Designing a small binder for MraZ

The binder covers a surface of the Coprothermobacter transcriptional regulator MraZ formed by helices and neighbouring loops, where aromatic and aliphatic side chains lie among charged ones. Every structure and binding outcome described here is computed, and none is measured.

Target: MGTMDVLTGEYEYTLDSKSRFLMPAEFRAYLGDPMYFVRGFENCIYVYSEEKWQKMAEDIRNLPWSSDAARWVKRIWFSSSLKVRTDPQGRVLIPQVYREHVLKSGKVVVLGCFDYVEIWDEERWRTEASEKIGLLSQFLQEANQ

Starting binder, a 63-residue minibinder: DEDFRLSEEEKREALRILEEAARRMPGKARRLAEFIVERAKETGSSNDFFLAFFVVAMLEAKQ

In silico complex, binder last:
Amino acid sequence: MGTMDVLTGEYEYTLDSKSRFLMPAEFRAYLGDPMYFVRGFENCIYVYSEEKWQKMAEDIRNLPWSSDAARWVKRIWFSSSLKVRTDPQGRVLIPQVYREHVLKSGKVVVLGCFDYVEIWDEERWRTEASEKIGLLSQFLQEANQ
Amino acid sequence: DEDFRLSEEEKREALRILEEAARRMPGKARRLAEFIVERAKETGSSNDFFLAFFVVAMLEAKQ
Repeated sequence: MGTMDVLTGEYEYTLDSKSRFLMPAEFRAYLGDPMYFVRGFENCIYVYSEEKWQKMAEDIRNLPWSSDAARWVKRIWFSSSLKVRTDPQGRVLIPQVYREHVLKSGKVVVLGCFDYVEIWDEERWRTEASEKIGLLSQFLQEANQ
Repeated sequence: DEDFRLSEEEKREALRILEEAARRMPGKARRLAEFIVERAKETGSSNDFFLAFFVVAMLEAKQ
């Protein structure tokens, strides 16, 4: 692990007029600069350190070329990956593609998720939290049978 | 609010790919694959299809 072992916590921010927010200092220290924004499996943004992104990219790149599912994963995951740098004050600019398609309320919820960060539209997060928990529970039950 | 989008034709093709892949899997892998594919079918959400592609591809890689 880098300088921080685990990302935890939930933080709420209002985006400024340029669609920026001040990423929590502990998250910035862990993620480093640059960090990578990737389309989440939910309607949210996943944020990885460069090191974690490179490891995941290698795993995805090595999926069997003959798999149609693997080709779709590569297409979606790599085309949505964007390198993002913080400004001198530690603010993060939400890329335009994510502002128009995922984040619309002007408020974001930023979640520490052990070794990556999730950024959600605040209204969407409040609406989807219980559904997300229920689906995860069902999936984990299936995986343990 | 816009997310990653598959056309209806692409969703039908995605289902064919995903269901065929799930049927080829044994045991627990099949159950997991079928669960996530059925979720995508029920919701029709492009994000759920993306998740299904990811799960199925990773399960296939472990065969």

Each mutant is made from, and compared with, the best design so far, called the parent. All replacements are in the binder, and target residues are marked as such.

In the starting binder, I17 in helix 1 touches target D68, K28 in helix 2 hydrogen-bonds to the backbone of target Q145, and E60 in helix 3 hydrogen-bonds to target S67. Is predicted binding diminished in I17V+K28I+E60D?

Result: Yes, it is diminished, and no reliable pose emerges. Shortening two side chains and removing an amine could each cost contacts, but the effects cannot be separated.

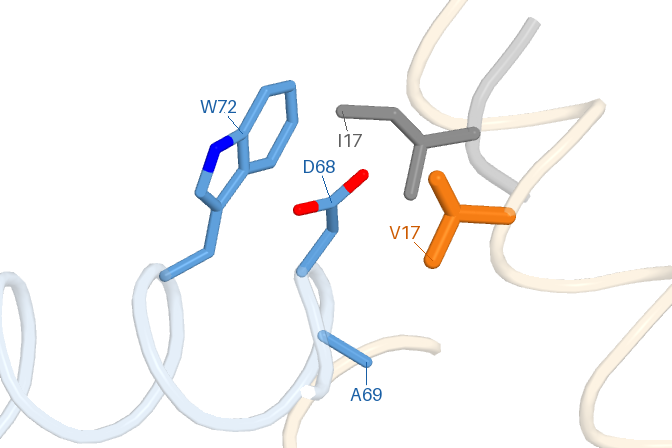
I17V near target D68, A69 and W72, with the old side chain gray, the new one orange and target residues blue, as in all close-ups. Each close-up shows one of several predicted models, with close polar atoms joined by dashes; the text goes by what most predictions agree on, which may be fewer bonds.

E2, in the binder's opening loop, only grazes target H101. Could you tell whether E2P improves the predicted affinity?

Result: Affinity is predicted to hold steady, so the parent stays. Proline rests against target V97, apparently trading one marginal contact for another.

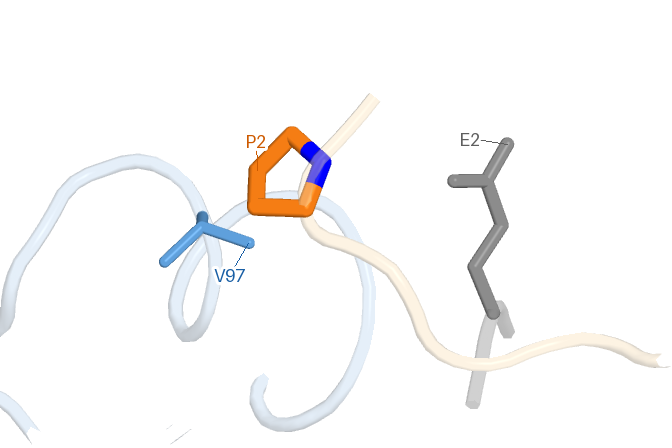
E2P beside target V97, with the old binder laid onto the new pose.

F35 in helix 2 lies against target L135, Q138, F139 and E142. Assume F35L is introduced. Is binding predicted to drop?

Result: No, it is predicted to stay about level, and the replacement is not kept. Leucine retains target F139 and E142, suggesting that the ring's extra reach adds little.

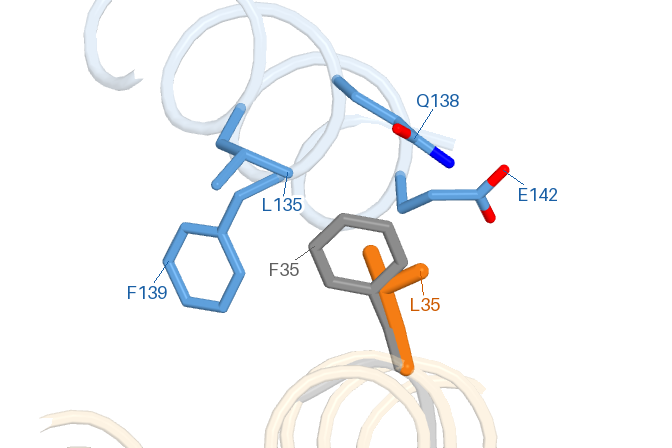
F35L with target L135, Q138, F139 and E142.

F53 in helix 3 sits against target A69 and W72. Can F53I out-bind the parent in the model?

Result: No, it falls short, with no dependable pose. Isoleucine is still hydrophobic, so the likely trouble is shape: it branches right beside the backbone, which may fit this helical site poorly.

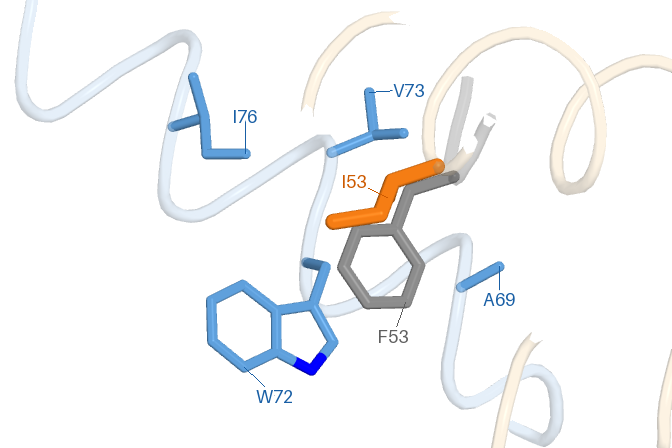
F53I with target A69, W72, V73 and I76.

E2 brushes target H101, E10 in helix 1 brushes target W72, and F53 contacts target A69 and W72. Would E2K+E10S+F53H be worth keeping for predicted binding?

Result: No, predicted binding declines and the pose is uncertain. A polar histidine may suit the nonpolar contact poorly, although the other replacements could contribute.

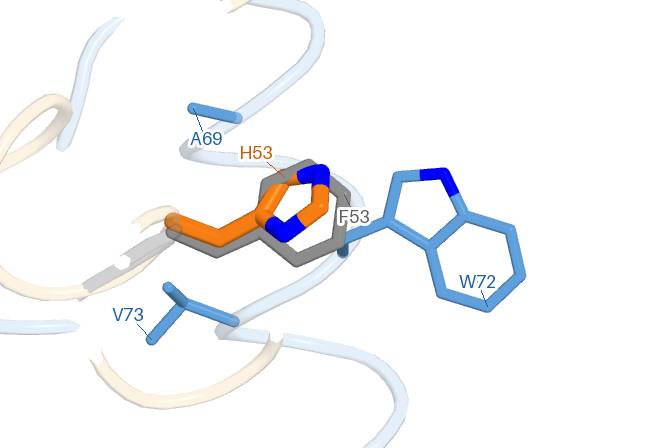
F53H with target A69, W72 and V73.

L32 in helix 2 meets target F139, E142 and A143. Is modelled binding diminished in L32T?

Result: No, it is about the same, and the parent stands. Threonine keeps only target E142, now with a hydrogen bond. Elsewhere, E10 settles against target W72 and K62 bonds to the backbone of target A143, while F35 leaves target E142 and M58 leaves target L63. Gains and losses seem to cancel.

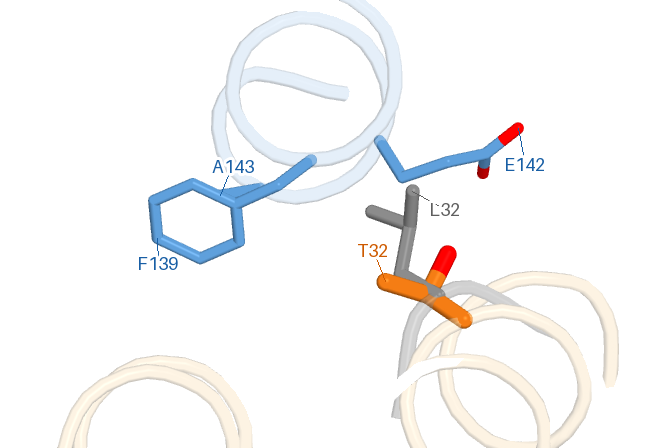
L32T with target F139, E142 and A143.

F54 in helix 3 nestles among target F41, I60 and V73. Does F54V improve the predicted affinity?

Result: No, predicted affinity drops, and the binder cannot be placed with confidence. Valine is probably too short to bridge these hydrophobic side chains.

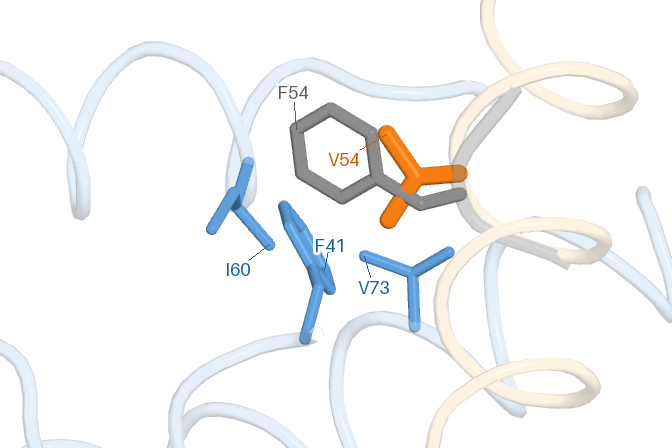
F54V with target F41, I60 and V73.

F50, also in helix 3, contacts target F41, I76 and W77. Suppose F50W is introduced. Is binding predicted to drop?

Result: No, it is predicted to rise, and this mutant becomes the parent. Tryptophan keeps those partners and adds target V73. Its larger ring system probably fills the hydrophobic hollow more completely.

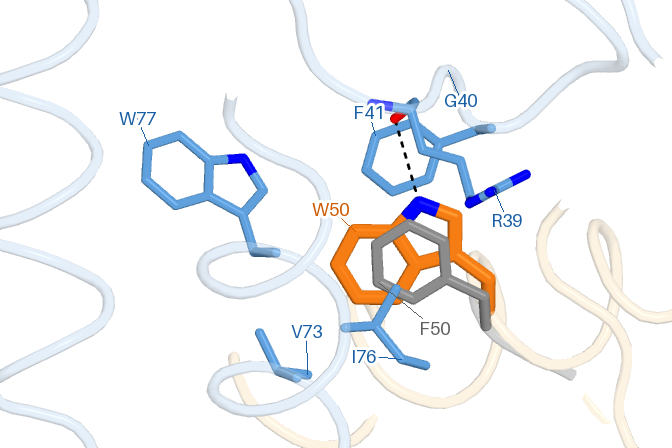
F50W with target R39, F41, V73, I76 and W77.

Binder R39 in helix 2 touches target L135. In helix 3, L51 touches target F41, and A57 touches target A69 and A70. Can R39K+L51V+A57G out-bind the parent in the prediction?

Result: No, it falls far short and has no trustworthy pose. Valine and glycine both remove nonpolar surface, and glycine can loosen a helix, but no single replacement can be blamed.

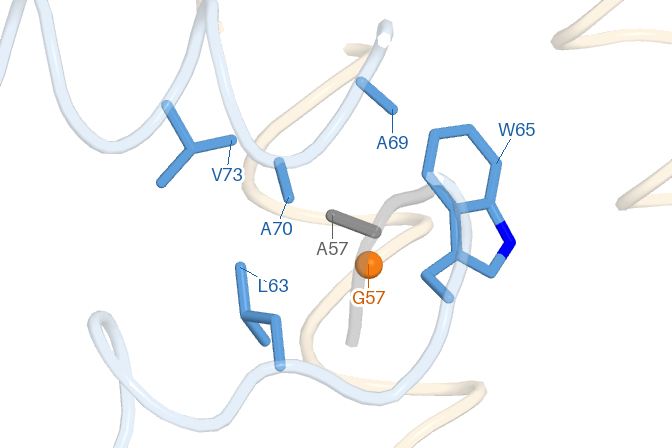
A57G with target L63, W65, A69, A70 and V73.

D3 in the opening loop lies against target H101 and V102. If D3P were adopted, would predicted binding benefit?

Result: No, it declines. Proline sits by target V97 instead. F4's backbone and N47 gain hydrogen bonds to target R39, while N47 loses its bond to target N43. With these neighbours, proline may hold the loop in a less useful position, though the contacts do not clearly explain the decline.

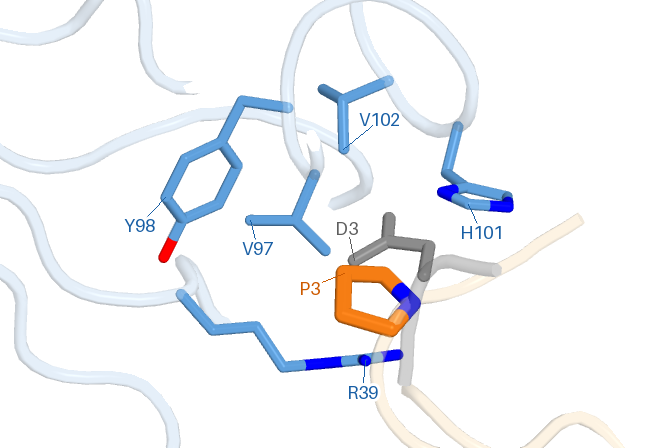
D3P with target R39, V97, Y98, H101 and V102.

In the same loop, D1 has no lasting target contact and F4 touches target R39 and I76. W50 lies among target F41, V73, I76 and W77. Is predicted binding diminished in D1Y+F4R+W50M?

Result: Yes, greatly, and no convincing pose is found. Two interface rings disappear, and a positive charge arrives where F4 met target R39. Either could matter, and D1Y is not tested separately.

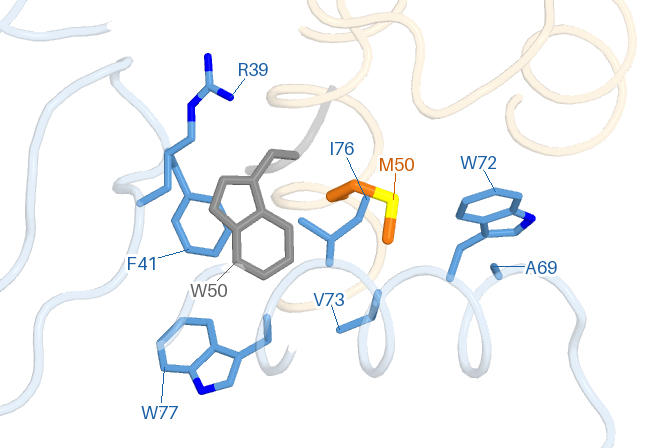
W50M with target R39, F41, V73, I76 and W77.

L51 in helix 3 leans on target F41. Can you say whether L51G improves the modelled affinity?

Result: Modelled affinity drops. Glycine hardly reaches target F41, and R31 loses its hold on target Q145, although D3 gains target V97 and N47 rests against target N43. Lost hydrophobic cover and a more flexible helix are plausible causes.

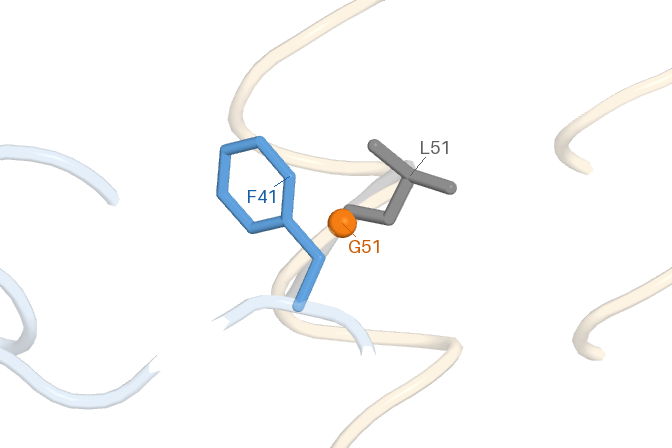
L51G beside target F41.

R5 in the opening loop makes no persistent contact with the target. Assume R5Q is introduced. Is binding predicted to drop?

Result: No, it is predicted to stay level, and the parent is retained. Glutamine also stays clear of the target, which probably explains the tolerance. A new salt bridge between D48 and target K132 brings no evident gain.

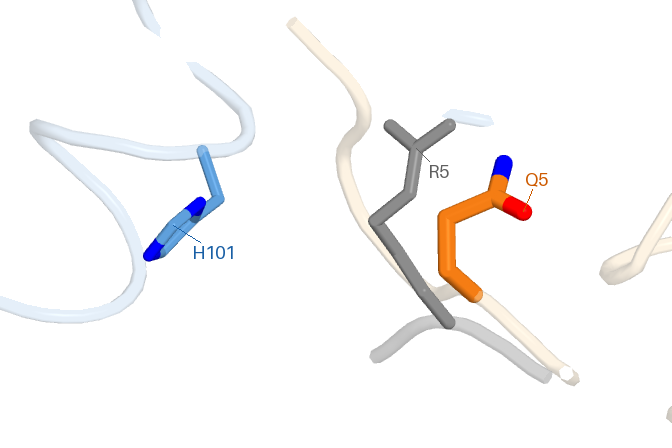
R5Q with target H101.

L6 in the opening loop touches target W72. Can L6W out-bind the parent in the model?

Result: Yes, it can, and it becomes the parent, carrying F50W with it. Tryptophan spans target W72 and I76. F4 leaves target I76 and picks up target Y98 and H101, while S46 gains a hydrogen bond to target R39. The broad ring seems to take over one patch and free F4 for another.

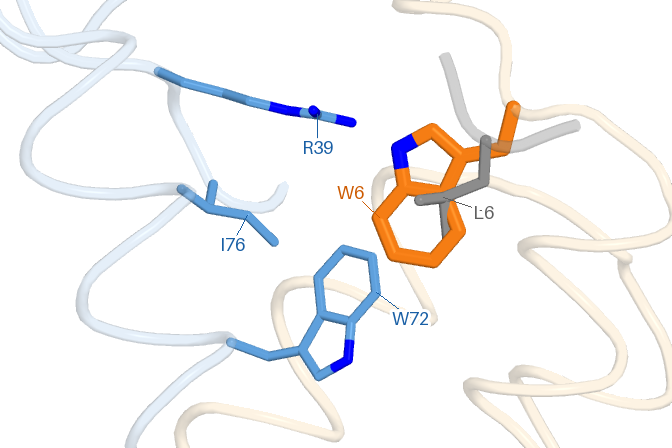
L6W with target R39, W72 and I76.

F4 now contacts target R39, V97, Y98 and H101, and F35 meets target L135, Q138, F139 and E142. W50 touches target R39, F41, V73, I76 and W77 and hydrogen-bonds to the backbone of target R39. Would F4S+F35W+W50Y be worth keeping for predicted binding?

Result: No, predicted binding declines sharply. Serine makes no stable contact, and W35 retains only target L135 and F139. Tyrosine preserves the backbone bond but loses target V73 and W77. Reduced packing at positions 4 and 50 is a likely cause, although neither replacement is isolated.

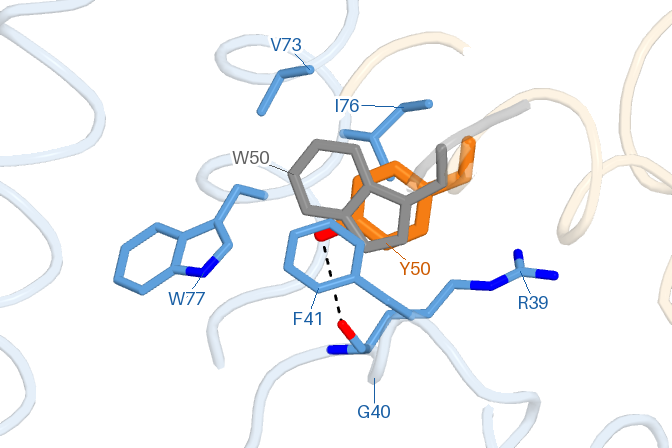
W50Y with target R39, F41, V73, I76 and W77.

In the current parent, D3 hydrogen-bonds to target N43 and forms a salt bridge with target R124. F4 touches target R39, V97, Y98 and H101, and F53 touches target A69 and W72. Is predicted binding diminished in D3P+F4Y+F53L?

Result: No, it is enhanced, and all three replacements are kept. Proline lies against target N43, H101, V102 and R124. Tyrosine contacts target R39, N43, Y98 and V102 and hydrogen-bonds to the backbone of target C44. Leucine retains target A69 and W72, while E13, A14 and I17 also gather around target W72. W50 loses its backbone bond to target R39.

No replacement can take sole credit. D3P fared worse alone in an earlier parent, so its effect may depend on its neighbours. Leucine, which branches farther from the backbone than isoleucine, shows that position 53 need not be aromatic in this setting.

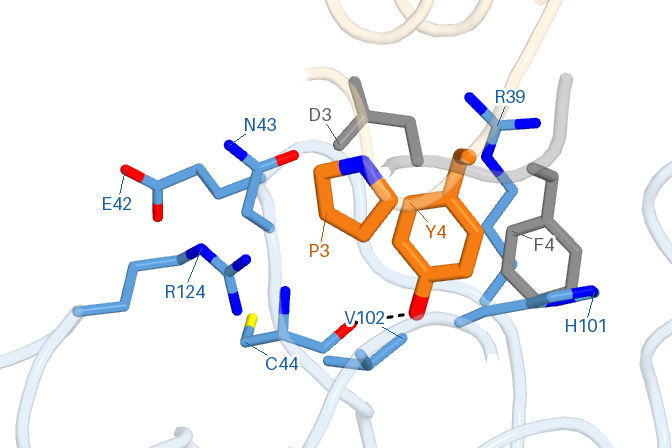
F4Y and D3P with target R39, N43, C44, H101, V102 and R124.

The best design overall is D3P+F4Y+L6W+F50W+F53L. It is predicted to bind far better than the starting binder, with a confidently modelled interface.

Final binder: DEPYRWSEEEKREALRILEEAARRMPGKARRLAEFIVERAKETGSSNDFWLALFVVAMLEAKQ

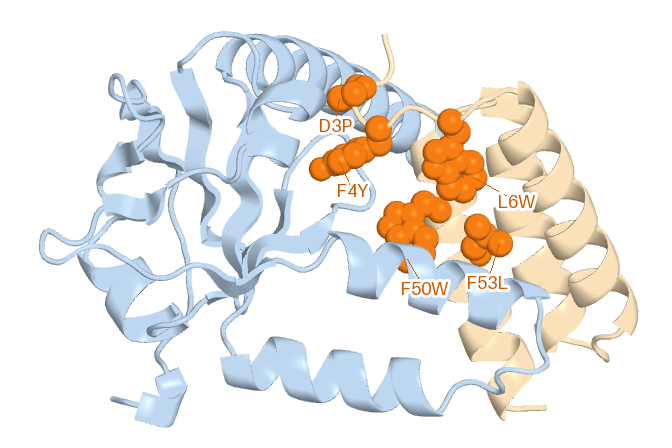
The whole final complex, with the target pale blue, the binder pale orange and side chains that differ from the start as orange spheres.

The predictions favor a binder whose helix 3 covers target F41, I60, V73, I76 and W77 with large hydrophobic side chains: tryptophan at 50, leucine at 51 and phenylalanine at 54. Leucine or phenylalanine at 53 and alanine at 57 cover target A69. Around this core, S46 and N47 hydrogen-bond to target R39, N47 also to target N43, and E60 to target S67.

In the opening loop, the models favor tryptophan at 6 across target W72 and I76, with helix 1 also resting on target W72. A ring at 4 reaches toward target Y98, and the best design pairs tyrosine there with proline at 3. Positions 2, 5, 32 and 35 each accept the single replacement tried with little predicted change.

The predictions argue against glycine at 51, valine at 54, isoleucine at 53, and proline at 3 without its accompanying changes. Giving up the ring at 4 or the tryptophan at 50 also looks unfavorable, though that evidence comes from combined replacements.